# Nanobody design against TolA

The target was the protein TolA from Pseudomonadales.

Target sequence: MEAIQKDEAEVVEAVDTSESDQQLDEITQYKALIQQTMKRYWARPPSARNDMVVDLSISLLPGGEVKSVVIDRSSGNGAFDNSAVQAVQKAGRFSVPSDPVLFDRHFRHFKMRFKPDDLRY

Starting nanobody, numbered sequentially rather than by an antibody scheme: QVKLQESGGGLVQPGESLTLSCAVSVRIKDNSILGWYRQAPGKQREMVASISDDRSTNYLDSVKGRFTVSRDNTKNTVKLQMNSLKPEDTAIYYCNAELEVYGIVDDYWGQGTQVTVSS

Folding the sequences together gives this model.
Amino acid sequence: MEAIQKDEAEVVEAVDTSESDQQLDEITQYKALIQQTMKRYWARPPSARNDMVVDLSISLLPGGEVKSVVIDRSSGNGAFDNSAVQAVQKAGRFSVPSDPVLFDRHFRHFKMRFKPDDLRY
Amino acid sequence: QVKLQESGGGLVQPGESLTLSCAVSVRIKDNSILGWYRQAPGKQREMVASISDDRSTNYLDSVKGRFTVSRDNTKNTVKLQMNSLKPEDTAIYYCNAELEVYGIVDDYWGQGTQVTVSS
Repeated sequence: MEAIQKDEAEVVEAVDTSESDQQLDEITQYKALIQQTMKRYWARPPSARNDMVVDLSISLLPGGEVKSVVIDRSSGNGAFDNSAVQAVQKAGRFSVPSDPVLFDRHFRHFKMRFKPDDLRY
Repeated sequence: QVKLQESGGGLVQPGESLTLSCAVSVRIKDNSILGWYRQAPGKQREMVASISDDRSTNYLDSVKGRFTVSRDNTKNTVKLQMNSLKPEDTAIYYCNAELEVYGIVDDYWGQGTQVTVSS
């Protein structure tokens, strides 16, 4: 293990423009929690096929309450698309970081690519 | 952090070729789309070429047949072969990665590399 460099000013300046490895791990953990919440609330419609994909644009309030969900790109199947929207609405809230900078960058507005295979029990 | 680093830009004459390369600093997960965008002065950024994990490609109509996008999964690189360059291809070219993690999609961008085709 190499010794930690003591030139903190240069390291801090570089990190201020991007996420650190610890912040990336945290962001990834919250994304996993969001997917787990979608798995909990998604009701698979009979017409869903594994090759269906819908893109949702989701907006959250600080603290993770759902502000809006809209279909950004339809799967071509209205029942599947609506099931994804309903899962977001039924969830009502997602776990998000309390750090306002991380929330604003990664969770205030995000696209979810919703696929049956990602959400199966 | 995810970083994208472009290389290979420069000044060329019409009809010449360039190869742009982009190194991605992290392992690319499934359902990723890598690509190239460009922005000429006074114009909006436009997609030039993209390539997905399954090797599906898309091209801007004006570059079809001249440009080829490719991906090296072992090296986490994406390349753009630009043949028969025209002055209209002059722009800053940006590498883009659309990374999907747990169904959530993020876009990452490089700083850009200048391609200038003399008129």

All structures and binding outcomes here were computed predictions, and none was measured experimentally.

## The CDR3 tip and the helix around target K31

Round 1 made L99→N and Y102→F in the starting nanobody, the first template, and predicted affinity was about the same. Binder position 99 had no persistent contact with TolA as either residue. Although the binder moved somewhat, its F102 lay against the same helical patch as the tyrosine had: target T28, K31, A32 and Q35. This suggested that the ring could make the contact without its hydroxyl. Neither change was kept.

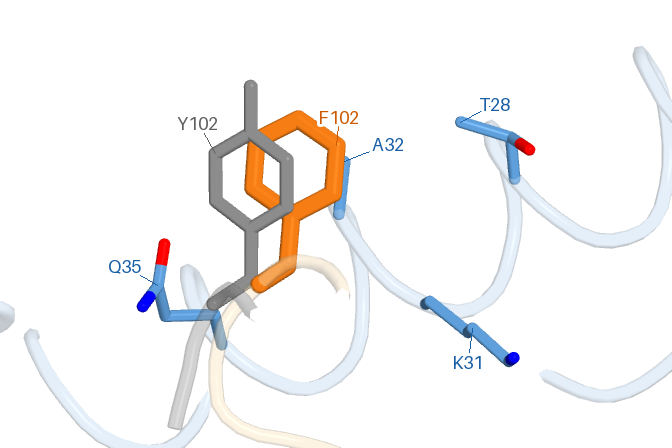
Y102→F beside target T28, K31, A32 and Q35, with the old side chain in gray, the new one in orange and target residues in blue. Only one of the repeated predictions is pictured each time, with dashes for its possible hydrogen bonds; only those that persist from model to model count as bonds in the text.

Round 2 combined V101→Q with Y102→D, and the variant ranked far lower. In the template, V101 had rested on target K31 while Y102 covered the surrounding helix surface. The variant could not be placed reliably on TolA, so its contacts were unknown. Replacing two packing side chains with an amide and a short acid plausibly removed the nonpolar surface that suited target A32 and the hydrocarbon stem of K31. The template stayed.

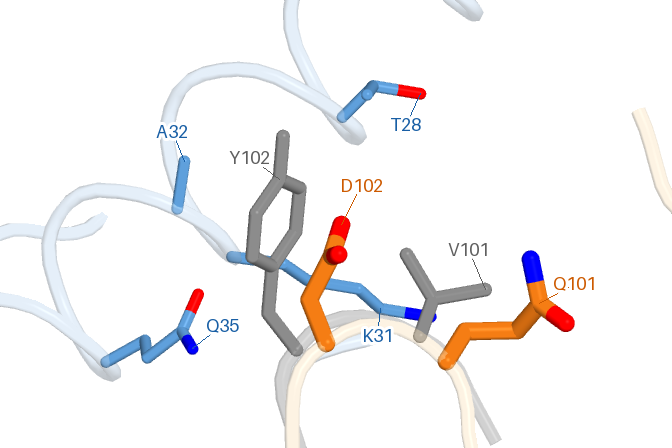
Y102→D and V101→Q, shown with target T28, K31, A32 and Q35.

With N31→S, Y102→L and G103→P in round 3, predicted affinity fell. Binder L102 left the helical patch for target D118, forming a backbone hydrogen bond to Q35. Binder P103 kept the main-chain bond to target R113 and added contacts with Q35, M38, M112 and F114. As the binder repositioned, its E100 lost its packing on target R113 and its salt bridge to K115, though it also escaped the like charge of D118. In CDR1, S31 gave up only a glancing touch on target K115. The new packing apparently did not repay the losses, and the changes were dropped.

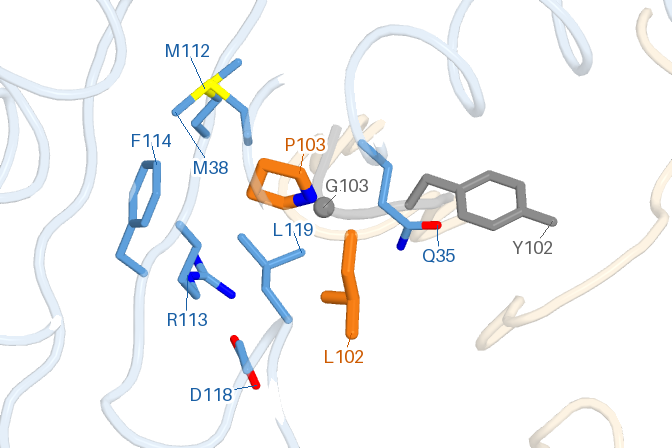
G103→P and Y102→L among target Q35, M38, M112, R113, F114 and D118.

Round 4 introduced Y102→R and D106→Y, giving a far poorer predicted binder. The template had engaged target K31 in two ways, with the Y102 ring against it and D106 pairing with its charge. No dependable bound arrangement emerged for the variant, which was discarded. One likely difficulty was that it brought a positive charge near that lysine while removing the acid that had balanced it.

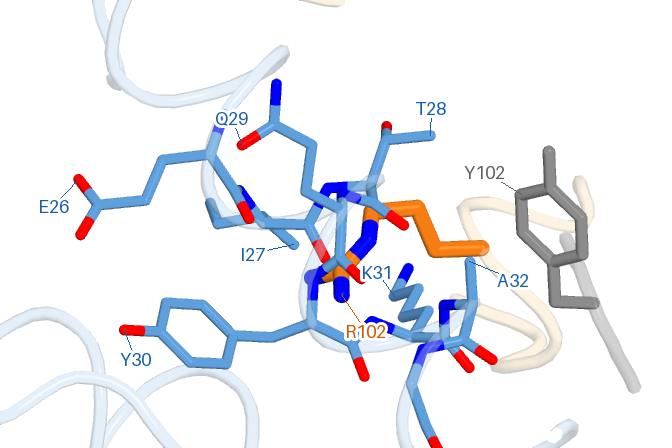
Y102→R with the variant laid onto the template's pose, near target T28, K31 and A32.

In round 5, N31→G and D106→E left the ranking essentially unchanged. Binder E106 preserved the salt bridge with target K31, so the extra methylene seemed easy to accommodate. Binder G31 lost only a marginal contact with target K115. The template was retained.

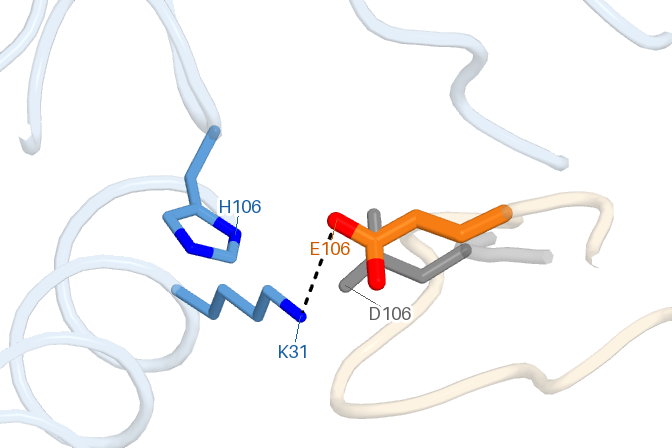
D106→E next to target K31 and H106.

Round 6 paired Y102→R with D106→S, and predicted affinity fell steeply. The aromatic packing and the acid facing target K31 were again both removed, and again no trustworthy complex was obtained. Because a small serine at binder position 106 fared much as the bulky tyrosine had, crowding there was an unlikely explanation. The arginine and the missing acid could not be assessed separately, and the template stood.

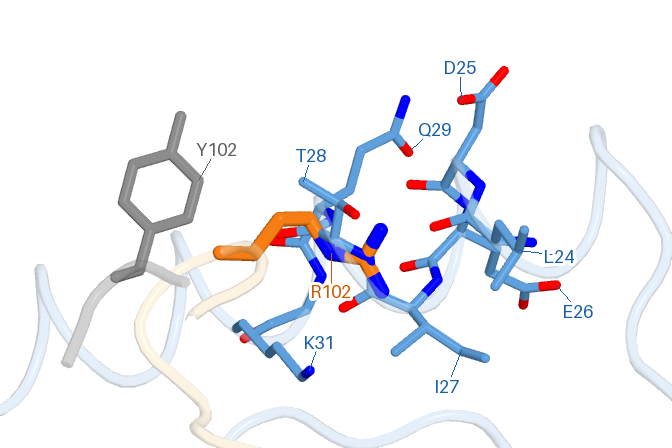
Y102→R superimposed on the template's pose, with target L24, I27, T28 and K31.

## The strand around target K111 and the flanks of CDR3

Round 7 made K29→F and V105→F, and the variant ranked higher. Binder F105 kept the valine's main-chain hydrogen bond with target K111 and its packing on K111 and R113. A flat ring may have covered the long stems of these basic residues better. Binder position 29 had no lasting target contact before or after, although an indirect contribution remained possible.

The binder also settled differently. Its framework residue V2 gained a main-chain bond to target E19 and contacts with E19 and L24. Meanwhile binder E98 lost its salt bridge to target R113, and binder E100 parted from R113 and K115. Both changes were carried into the new template.

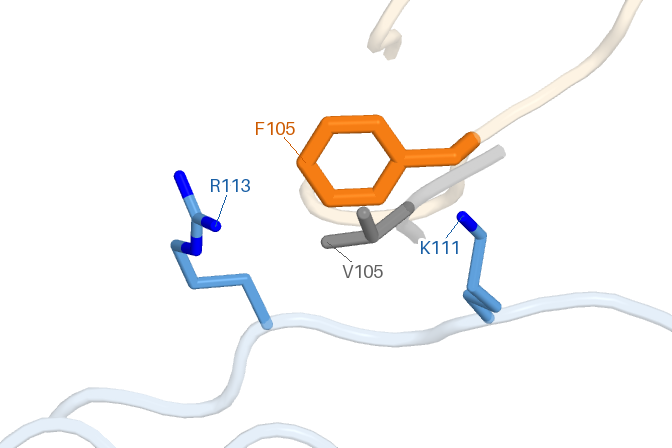
V105→F alongside target K111 and R113.

Round 8 tried E98→I and D107→K, and predicted affinity held level. Binder E98, which in this template paired with target K111, lost that salt bridge on becoming isoleucine. Binder position 107 only grazed target H106 with either charge. A repositioning cost binder V2 its contacts, while binder K3 gained a salt bridge to target D21 and packing on L24. Either the lost interactions mattered little or the new ones offset them. Neither change was adopted.

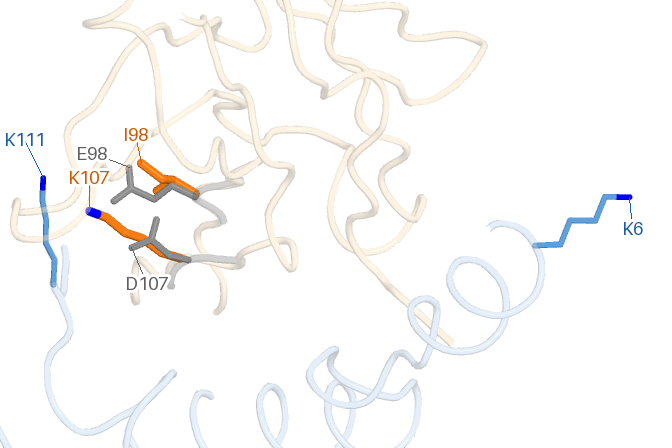
D107→K and E98→I, with target K6 and K111.

After Y102→Q and D106→Y in round 9, the design ranked far worse. Where the binder's ring had covered target K31, A32 and Q35, Q102 merely brushed Q35. Binder Y106 still leaned on target K31 but lacked the aspartate's salt bridge to it and hydrogen bond to H106. The binder's N-terminus also slipped from target S18 and E19. The result again pointed to a need for a ring at binder position 102, without isolating it, and the template was unchanged.

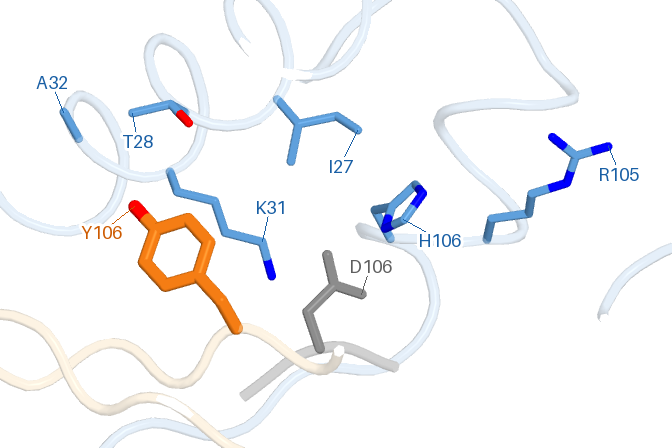
D106→Y near target I27, K31, R105 and H106.

## The acidic stretch around target D21 and the base of CDR3

Round 10 brought R27→F and Y108→L, and predicted affinity was lower. In CDR1, R27 had formed salt bridges with target D21 and D25 while lying against L24, and phenylalanine kept only the nonpolar contact. Binder Y108 had touched target L24 and H106, whereas leucine scarcely reached H106. Binder K3 took over from V2 along this stretch, much as it had without penalty in round 8, so the lost charge pairs or ring packing were likelier causes. The variant was set aside.

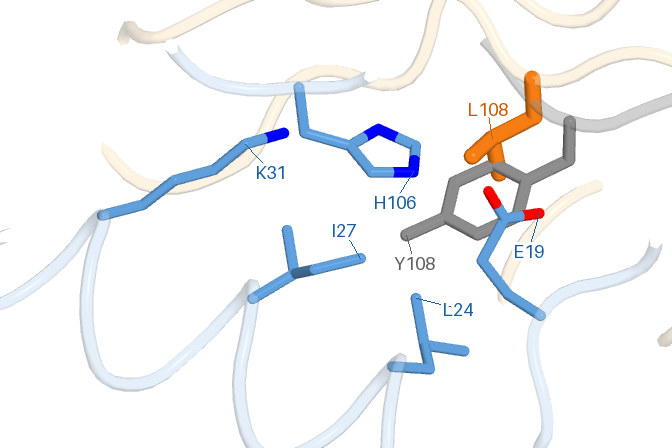
Y108→L amid target E19, L24, I27, K31 and H106.

Round 11 changed I28→T, F105→W and D107→G, producing a much poorer predicted binder. Binder W105 held the backbone bond to target K111, but its side chain rested only on R113. Binder positions 28 and 107 had made only faint contacts to begin with. In the altered placement, binder Y102 gained target T28, but binder V2, V101 and W109 lost interactions with target E19, K31 and T17, respectively. The larger ring may have fitted poorly, or the glycine may have loosened the loop. None of the changes went forward.

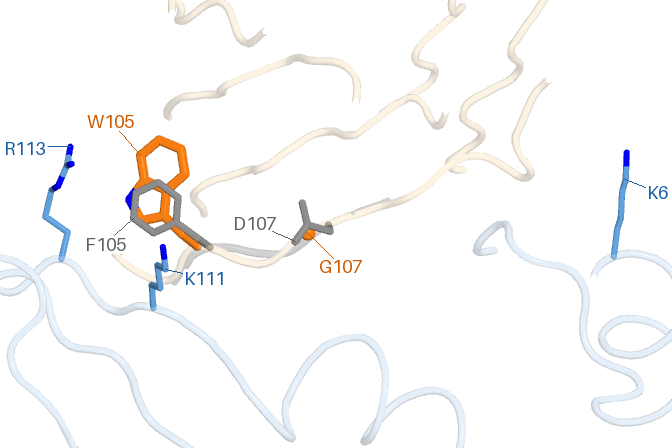
F105→W and D107→G, shown with target K6, K111 and R113.

The round 12 variant, R27→H with N96→L, ranked lower and was not kept. Binder H27 stayed against target L24 and hydrogen-bonded to D21, but the salt bridges to D21 and D25 disappeared, as did the contacts of binder V2. Binder position 96 had no stable target contact in either form. Histidine, shorter than arginine and mostly neutral, was probably a poorer match for these acids.

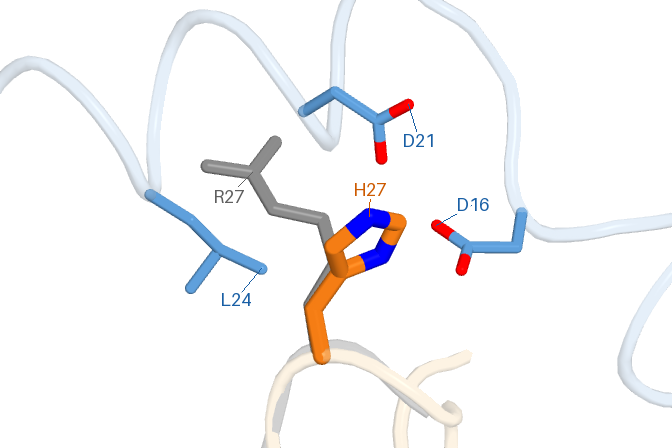
R27→H with the old binder laid onto the new pose, near target D16, D21 and L24.

## CDR3 between the helix and the strand

Round 13 combined V101→L, Y102→F and D106→T, and predicted affinity rose. The longer binder L101 reached target T28 as well as K31. Binder F102 added target T28 to its contacts with K31, A32 and Q35, and formed a backbone hydrogen bond to Q35. Binder T106 gave up the salt bridge to target K31 and the aspartate's packing, but kept a hydrogen bond to H106. As the binder adjusted, its Y108 gained a hydrogen bond to target E19, and its W109 lost one to T17.

Broader nonpolar coverage of the helix was a reasonable explanation, though no single change could be credited. The salt bridge to target K31 was evidently dispensable in this setting. This variant became the template.

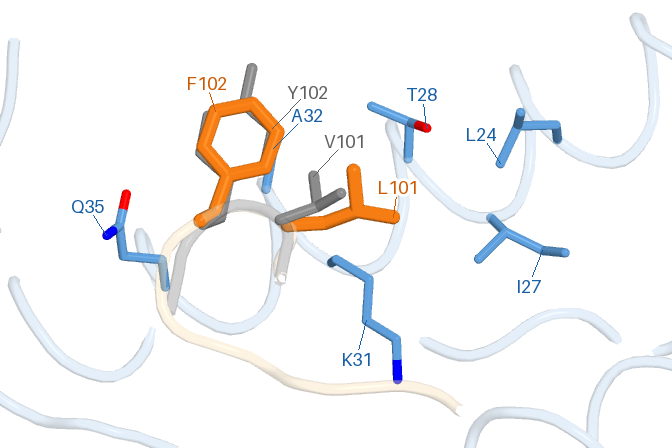
Y102→F and V101→L against target T28, K31, A32 and Q35.

Round 14 applied G103→A, F105→P and Y108→S, and the design ranked far lower. In the template, G103 and F105 had bonded backbone to backbone with target R113 and K111, while Y108 spanned target E19 and H106. The variant had no credible binding position and was dropped. Proline lacks a backbone amide hydrogen and could have broken the strand pairing, while serine was probably too short to replace the tyrosine.

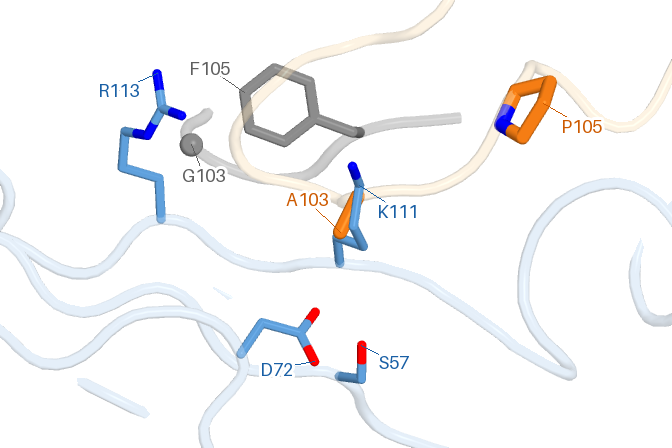
F105→P and G103→A with the variant overlaid on the template's pose, showing target S57, D72, K111 and R113.

In round 15, G103→A and F105→Y made a poorer predicted binder. Both backbone bonds to the target strand survived, but binder Y105 lay only against target R113 and no longer against K111, as tryptophan had in round 11. The added hydroxyl may have displaced the ring, or the alanine methyl may have strained the loop. The template remained.

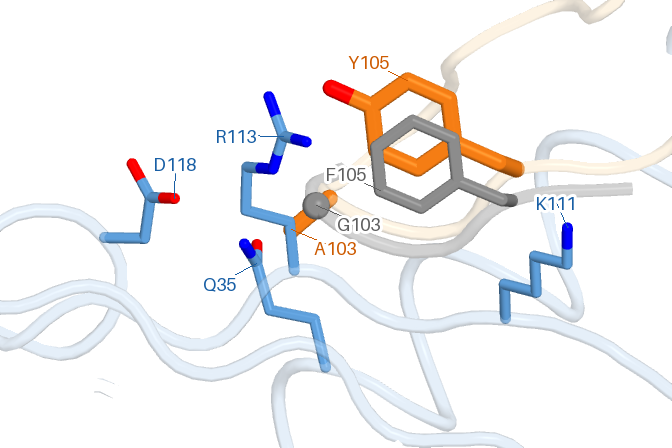
F105→Y and G103→A beside target Q35, K111, R113 and D118.

Round 16 made R27→I and F105→K, and predicted affinity was far lower. The binder adopted a different placement, in which I27 had none of the arginine's contacts with target D21, L24 and D25. Binder K105 left the strand and only skimmed target K31. Repulsion from target K111 and R113, together with the lost CDR1 salt bridges, could have accounted for this. Both changes were rejected.

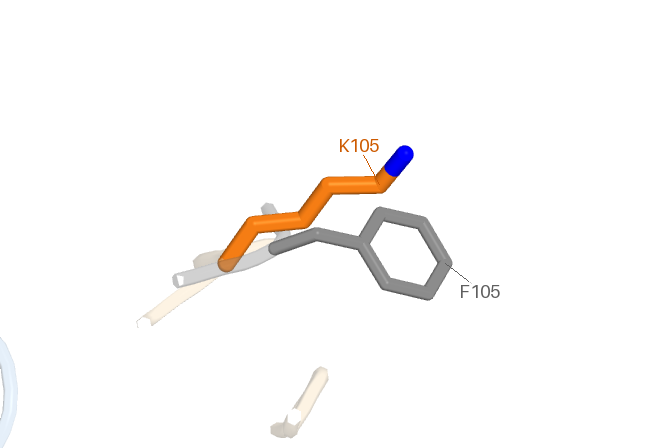
F105→K with the old binder laid onto the new pose, where no target residue was close enough to draw.

## The whole interface

The best design was the round 13 template, carrying K29→F, V101→L, Y102→F, V105→F and D106→T. It ranked far higher than the starting nanobody, and its interface was predicted with confidence.

Final sequence: QVKLQESGGGLVQPGESLTLSCAVSVRIFDNSILGWYRQAPGKQREMVASISDDRSTNYLDSVKGRFTVSRDNTKNTVKLQMNSLKPEDTAIYYCNAELELFGIFTDYWGQGTQVTVSS

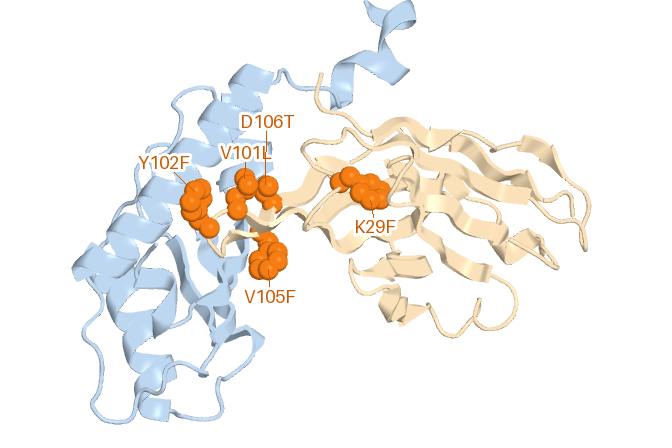
The final complex, with TolA in pale blue, the binder in pale orange and side chains that differ from the start as orange spheres.

The predictions favored a largely nonpolar CDR3 bridging the target's helix and strand. On the helix, this meant an aliphatic residue at binder position 101 and an aromatic ring at 102. Binder I104, never varied, sat among target K31, I34, F110 and M112. Along the strand, the favored combination was glycine at binder 103 and phenylalanine at 105, with their backbones paired to target R113 and K111.

Around that core, the predictions favored binder R27 facing target D21 and D25, and binder Y108 between target E19 and H106. Binder position 106 accepted an acid or threonine, while changes at 31, 98 and 99 appeared tolerated.

Changes always came in groups, so the cautions were inferences. Designs ranked lower when they lost the ring at binder 102 or 108, replaced R27 or G103, or carried proline, lysine, tyrosine or tryptophan at 105.